The binder covered a mostly β-stranded face of an S1 motif domain-containing protein from an Acidobacteriota bacterium. This surface combined exposed valine, leucine and phenylalanine side chains with small polar residues, glutamates and lysines, and the starting design, an 80-residue minibinder, laid two helices across it.

Target sequence: MEWKKVKFMQDRVGEDFDGLIVSVTKFGLFVELTDLFVEGLVPLGTLTDDRYTYHENTRQIIGQRSRKTYSLGQRVRVIVDRIDPVEKKIQFALLEEEERSTLRAKKKK

Starting binder sequence: SPEEEFEREFLAMLERLTAKLNGLAEREFAEEIARRGGEVSEEEREELAIEAMWKFFDPFFAEYRRKKRELEEKIARERQ

The two are predicted to dock like this:
Amino acid sequence: MEWKKVKFMQDRVGEDFDGLIVSVTKFGLFVELTDLFVEGLVPLGTLTDDRYTYHENTRQIIGQRSRKTYSLGQRVRVIVDRIDPVEKKIQFALLEEEERSTLRAKKKK
Amino acid sequence: SPEEEFEREFLAMLERLTAKLNGLAEREFAEEIARRGGEVSEEEREELAIEAMWKFFDPFFAEYRRKKRELEEKIARERQ
Repeated sequence: MEWKKVKFMQDRVGEDFDGLIVSVTKFGLFVELTDLFVEGLVPLGTLTDDRYTYHENTRQIIGQRSRKTYSLGQRVRVIVDRIDPVEKKIQFALLEEEERSTLRAKKKK
Repeated sequence: SPEEEFEREFLAMLERLTAKLNGLAEREFAEEIARRGGEVSEEEREELAIEAMWKFFDPFFAEYRRKKRELEEKIARERQ
């Protein structure tokens, strides 16, 4: 990962972006930002709205209560959560549709 | 479009490789826990899992970015 992209993203912590799920793993999701060609990790532990489990046969993360499903190739909205400047690794958090509505309401204010 | 075909091919390659990459990351994680005698904090355990995932996926993402840049440059040259 180029240091210029990491430095650009450091100024964007807390901002939200469109992303594409490029990998689904038992530890979390890798997401690529569609407009910036930047990859980051959404750790499984950051998905706190449900109890999510990895399903190896389908390679999906599925919420036990909601049945919400995250799959390879799915479009999602993410927020830049943190950046490790030493390892140059980016962590995202997923934005729920309900959270988007809340953010839009705040902006309208 | 060429970008959509490239994206489809990339996702297809990841689908084939994900089980292998997951297995390598899981093995690396377990081996590192064992080296530390199994006594790691929950925070250290999470950090090691993240490090293991990046170790095996990062080179693949770097290759993808490189190939996508090459495609974009090729398309730009063809429009000259």

All structures and binding outcomes were computational predictions, not measurements. Each round mutated the parent sequence, meaning the best design up to that point, and mutations were carried forward only where stated. Residues belong to the binder unless assigned to the target.

Round 1 combined Glu46Phe and Ala49Lys in helix 2, where Glu46 had grazed target Pro43 and Ala49 had rested on target Phe27. With both introduced, the predicted verdict was impaired binding. The binder could no longer be placed reliably. One or both larger side chains may have crowded the interface.

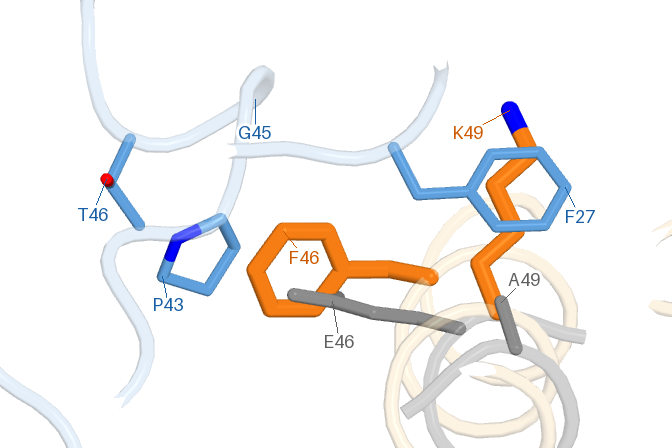
Glu46Phe and Ala49Lys near target Phe27 and Pro43, with old side chains in gray, new ones in orange and target residues in blue. Only one of the repeated predictions is pictured each time, with dashes for its possible hydrogen bonds; the text counts only contacts that most of the models share.

Round 2 tried Trp54His, replacing a helix 2 residue that had contacted target Phe30, Glu39, Gly40, Leu41 and Lys89. Binding held steady in the model. Histidine kept only target Phe30 and Lys89, while Ile50 gained target Lys89 and Gln91. A smaller ring apparently sufficed, perhaps helped by its neighbour.

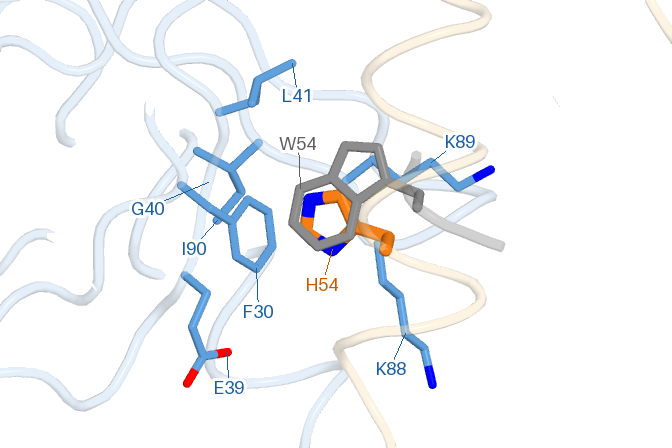
Trp54His with target Phe30, Glu39, Leu41 and Lys89.

Round 3 paired Trp54Asn, at the same broadly contacting position, with Ile50Val, shortening a residue that had lain against target Leu41 and Pro43. The computed reading was a large loss of affinity. No dependable bound arrangement emerged. Shrinking two neighbouring side chains probably removed too much nonpolar surface, although their effects were not separated.

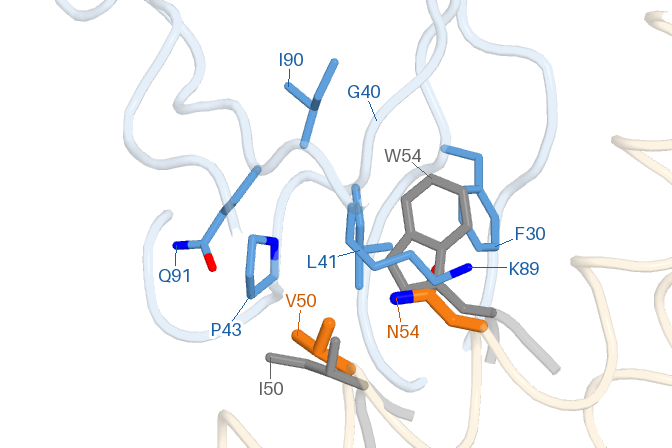
Trp54Asn and Ile50Val with target Phe30, Leu41, Pro43 and Lys89.

Round 4 concerned Glu51Asn and Glu70Ala in helix 2. Glu51 had brushed target Lys89, and Glu70 had lacked a regular partner. The consequence for predicted binding was negligible. Asn51 formed a hydrogen bond to target Lys89, seemingly too little to matter, and Ala70 stayed out of the interface.

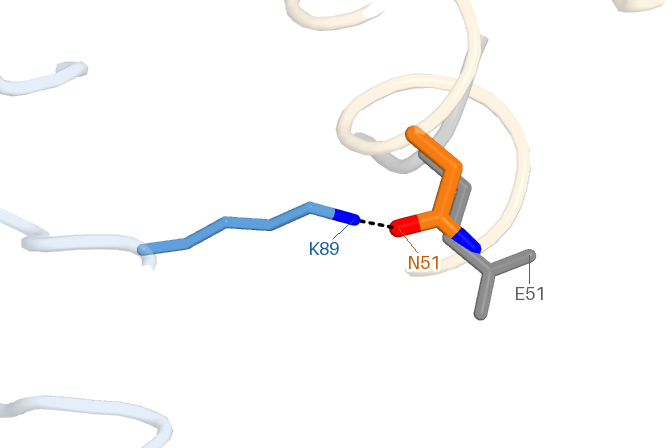
Glu51Asn beside target Lys89.

Round 5 introduced Arg69Gln late in helix 2, where arginine had leaned on target Phe37 near the like-charged target Lys5. The predicted verdict was no real change. Glutamine made no persistent contact, so any relief of repulsion may have offset the lost packing.

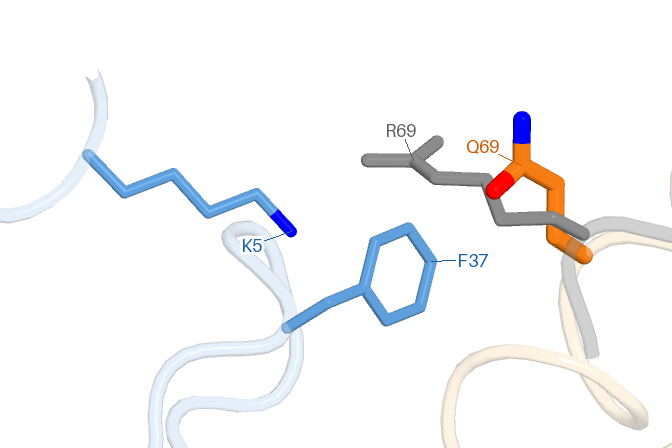
Arg69Gln with target Lys5 and Phe37.

Round 6 tried Glu46Asn with Arg65Lys. Glu46 had just reached target Pro43, while Arg65 had formed a salt bridge with target Glu39 close to target Lys5. Modelled binding stayed level. Asn46 had no stable partner, whereas Lys65 kept the bridge and touched target Phe37, suggesting that either positive side chain could serve.

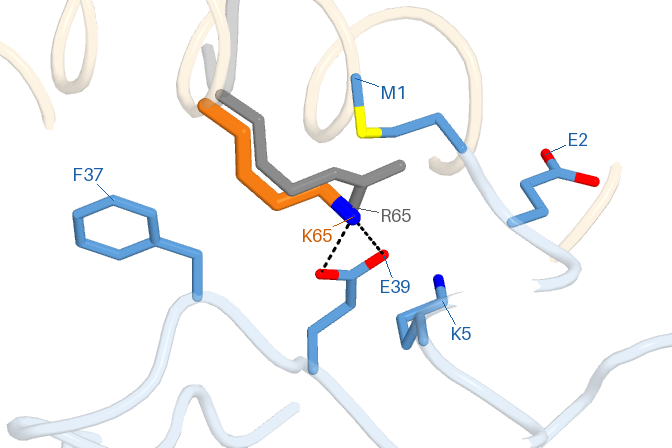
Arg65Lys with target Lys5, Phe37 and Glu39.

Round 7 made Arg69Met, again removing the arginine beside target Phe37 and Lys5. The prediction read as no real difference in affinity. Methionine, despite being nonpolar, did not settle on the aromatic ring. Together with the glutamine result, this implied that position 69 contributed little.

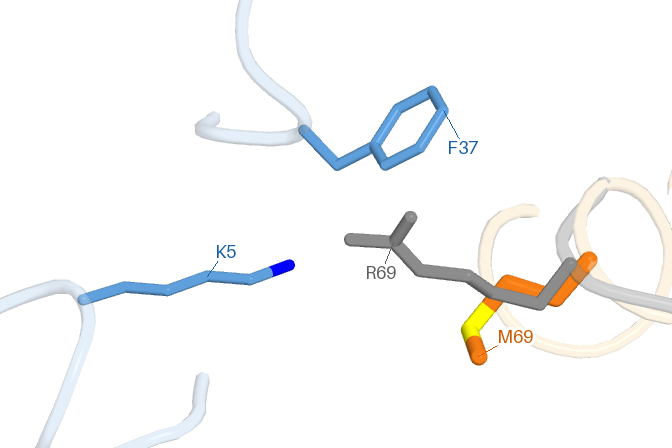
Arg69Met with target Lys5 and Phe37.

Round 8 brought Leu14Ile and Glu26Arg into helix 1. Leu14 had touched target Val22, and Glu26 had lain against target Lys26 and Phe27, forming a salt bridge with the lysine. The consequence was far weaker predicted binding. The complex lacked a well-defined geometry. Arginine may have repelled target Lys26, or β-branched isoleucine may have fitted poorly, but neither was tested alone.

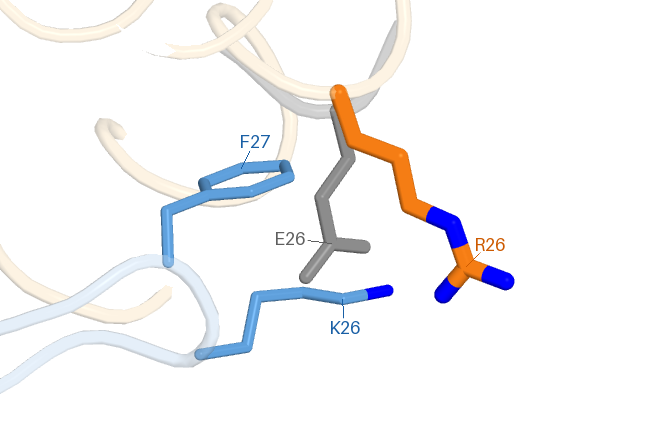
Glu26Arg with target Lys26 and Phe27.

Round 9 introduced Phe61Tyr, adding a hydroxyl to a helix 2 ring that had sat among target Val22, Phe30 and Glu39. The predicted verdict was a large improvement, and this variant became the parent sequence. Tyr61 hydrogen-bonded to target Glu32 and remained against target Glu39. The binder also shifted, so that Thr18 hydrogen-bonded to target Ser23 and touched target Leu72, while Phe10 met target Leu20. The benefit may have owed as much to this repositioning as to the hydroxyl's own bond.

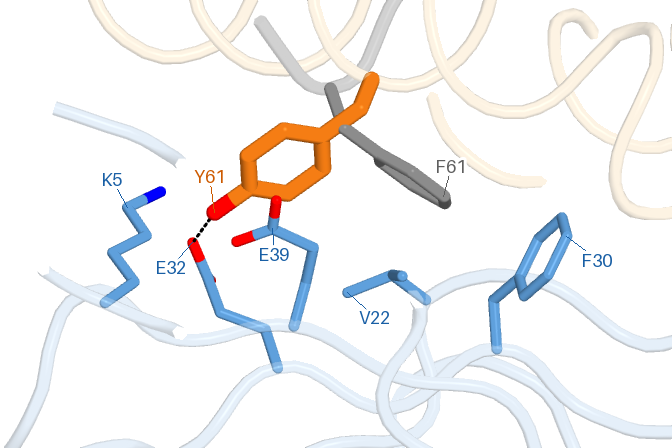
Phe61Tyr with target Val22, Phe30, Glu32 and Glu39.

Round 10 tried Ala49Gly, deleting the methyl group that had met target Phe27. Binding was essentially unchanged in the model. Glycine only skimmed the ring, which suggested that this small contact was dispensable.

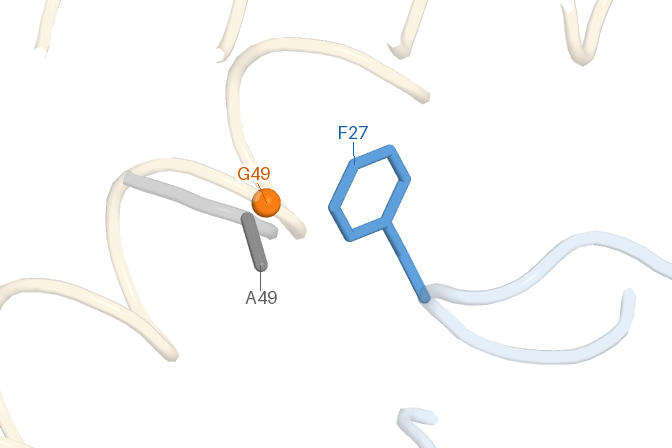
Ala49Gly beside target Phe27.

Round 11 combined Leu21Phe and Tyr61Ala. Leu21, in helix 1, had covered target Thr25 and Phe30, and Tyr61 had engaged target Glu32 and Glu39. The computed reading was a loss of affinity. Phe21 found no lasting contact, Ala61 retained only target Glu39, and Asn22 lost its hydrogen bonds to the target backbone. A poor fit at position 21 or the missing ring at 61 could each have contributed.

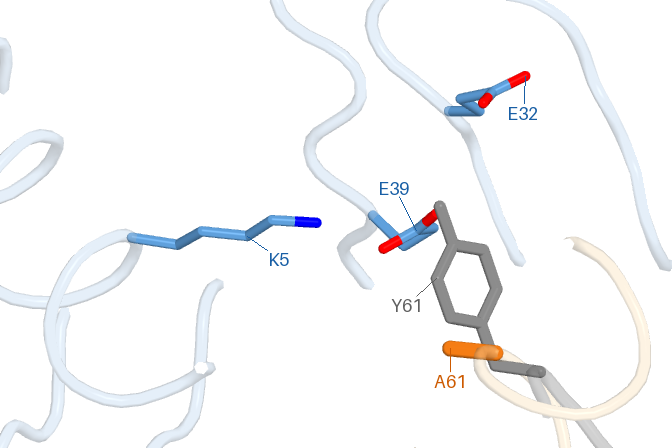
Tyr61Ala with target Lys5, Glu32 and Glu39.

Round 12 concerned Asp58Pro, at a helix 2 position that had made no consistent contact with the target. Predicted binding held. Proline likewise made none. It usually strains a helix, and the contacts did not explain why it was tolerated here.

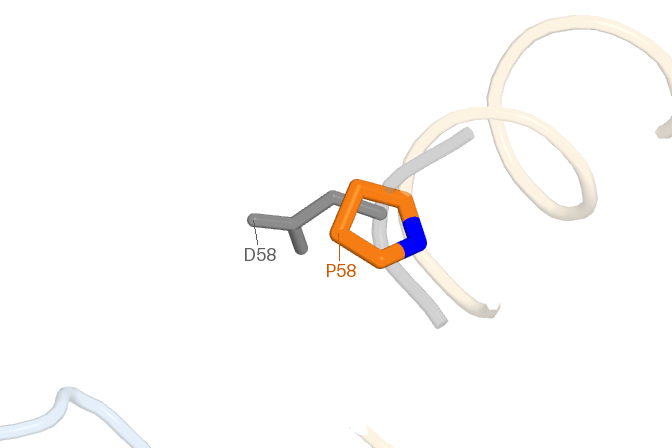
Asp58Pro, with no target residue near enough to be drawn.

Round 13 introduced Phe57Gln with the reversion Tyr61Phe. Phe57 had rested on target Phe30 and Glu39, and Tyr61 had hydrogen-bonded to target Glu32. The predicted verdict was improvement, and both mutations entered the parent sequence. Gln57 contacted target Phe30 and Lys89, Phe61 returned to target Val22 and Phe30 while keeping target Glu39, and Trp54 gained target Asp84 and Glu87. Flexible, polar glutamine may have suited this boundary between aromatic and charged surface, and in its presence the tyrosine hydroxyl appeared unnecessary.

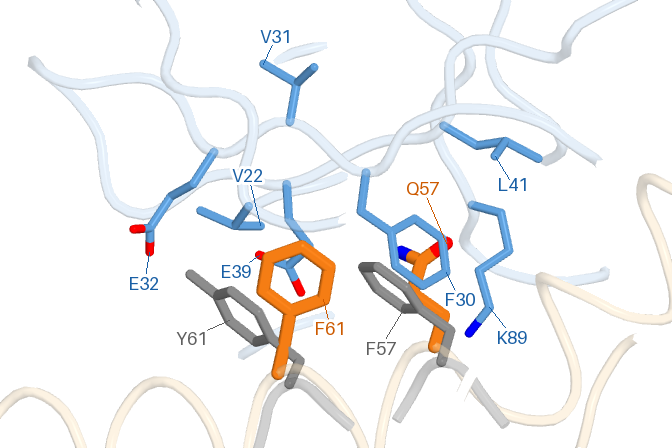
Tyr61Phe and Phe57Gln with target Val22, Phe30, Glu32, Glu39 and Lys89.

Round 14 tried Leu14Tyr with Phe61Arg. Leu14 had nestled against target Val22 and Leu72, and Phe61 against target Val22, Phe30 and Glu39. Modelled binding dropped sharply. No trustworthy placement was obtained. A bulkier ring and a charged side chain, both aimed at the nonpolar patch around target Val22, plausibly disrupted its packing.

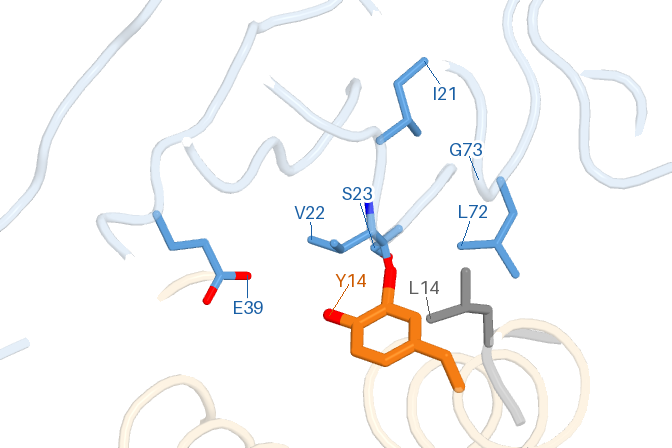
Leu14Tyr with target Val22, Ser23 and Leu72.

Round 15 paired Ala25Ile with Glu26Ala in helix 1. Both original residues had touched target Phe27, and Glu26 had formed a salt bridge with target Lys26. The prediction indicated about the same affinity. Ile25 reached target Thr25 as well as Phe27, Ala26 lost contact, and Asn22 regained hydrogen bonds to target Tyr54 and the target Val24 backbone. Either the salt bridge mattered little or the new contacts compensated.

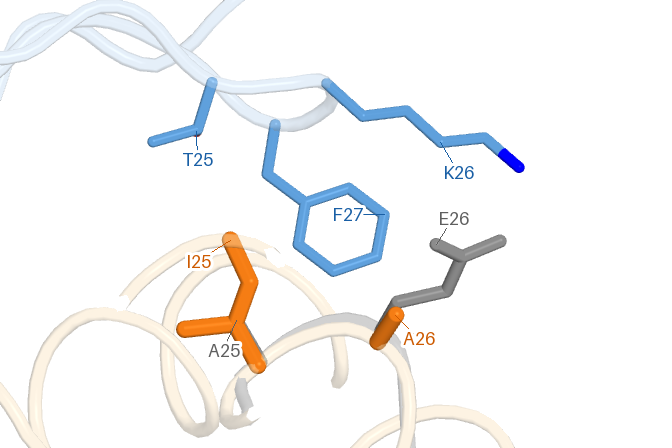
Ala25Ile and Glu26Ala with target Thr25, Lys26 and Phe27.

Round 16 concerned Trp54Phe, where tryptophan had spanned target Asp84, Glu87, Lys89 and Gln91. This had little consequence for predicted binding. Phenylalanine kept the last two and added target Leu41, again suggesting that a smaller aromatic ring was adequate.

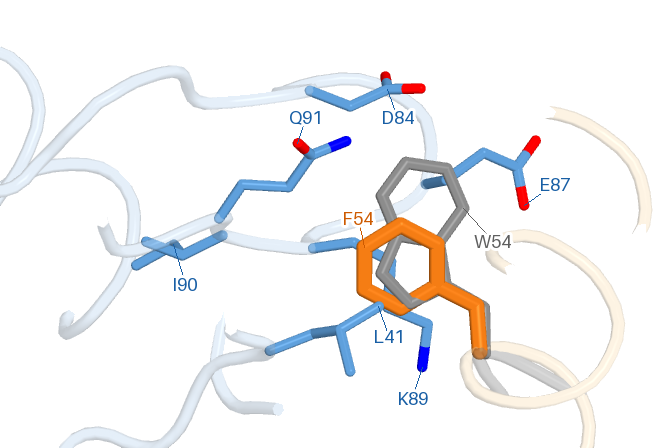
Trp54Phe with target Leu41, Asp84, Glu87, Lys89 and Gln91.

The best design overall came from round 13. It had a confidently modelled interface and was predicted to bind far better than the start. Because position 61 had reverted, Phe57Gln was the only net mutation and so accounted for that difference.

Final binder sequence: SPEEEFEREFLAMLERLTAKLNGLAEREFAEEIARRGGEVSEEEREELAIEAMWKFQDPFFAEYRRKKRELEEKIARERQ

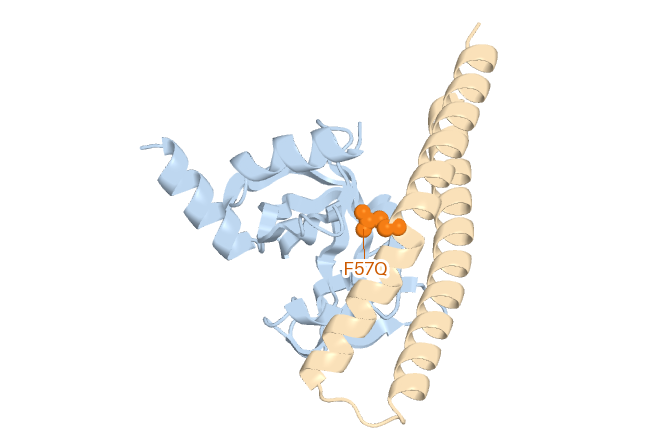
The final complex, with the target in pale blue, the binder in pale orange and the side chain introduced by Phe57Gln as orange spheres.

Overall, the predictions favored nonpolar cover for the target's exposed strands: Leu14 and Phe61 around target Val22, Leu21 and Met53 over target Thr25 and Phe30, and Ile50 on target Leu41 and Pro43. Support for this came largely from contacts and paired mutations, and Met53 was never varied. The clearest predicted gains came from a neutral polar group beside this core, either glutamine at 57 or tyrosine at 61, and in both designs Thr18 hydrogen-bonded to target Ser23. Position 61 did best with an aromatic ring, position 54 accepted tryptophan, phenylalanine or histidine, and position 65 accepted arginine or lysine opposite target Glu39. Positions 51, 58, 69 and 70 tolerated the changes tried.

The predictions disfavored enlarging positions 46 and 49 together, shrinking 50 and 54 together, and losing the ring at 61 while adding bulk at 14 or 21. They also argued against combining isoleucine at 14 with a positive charge facing target Lys26.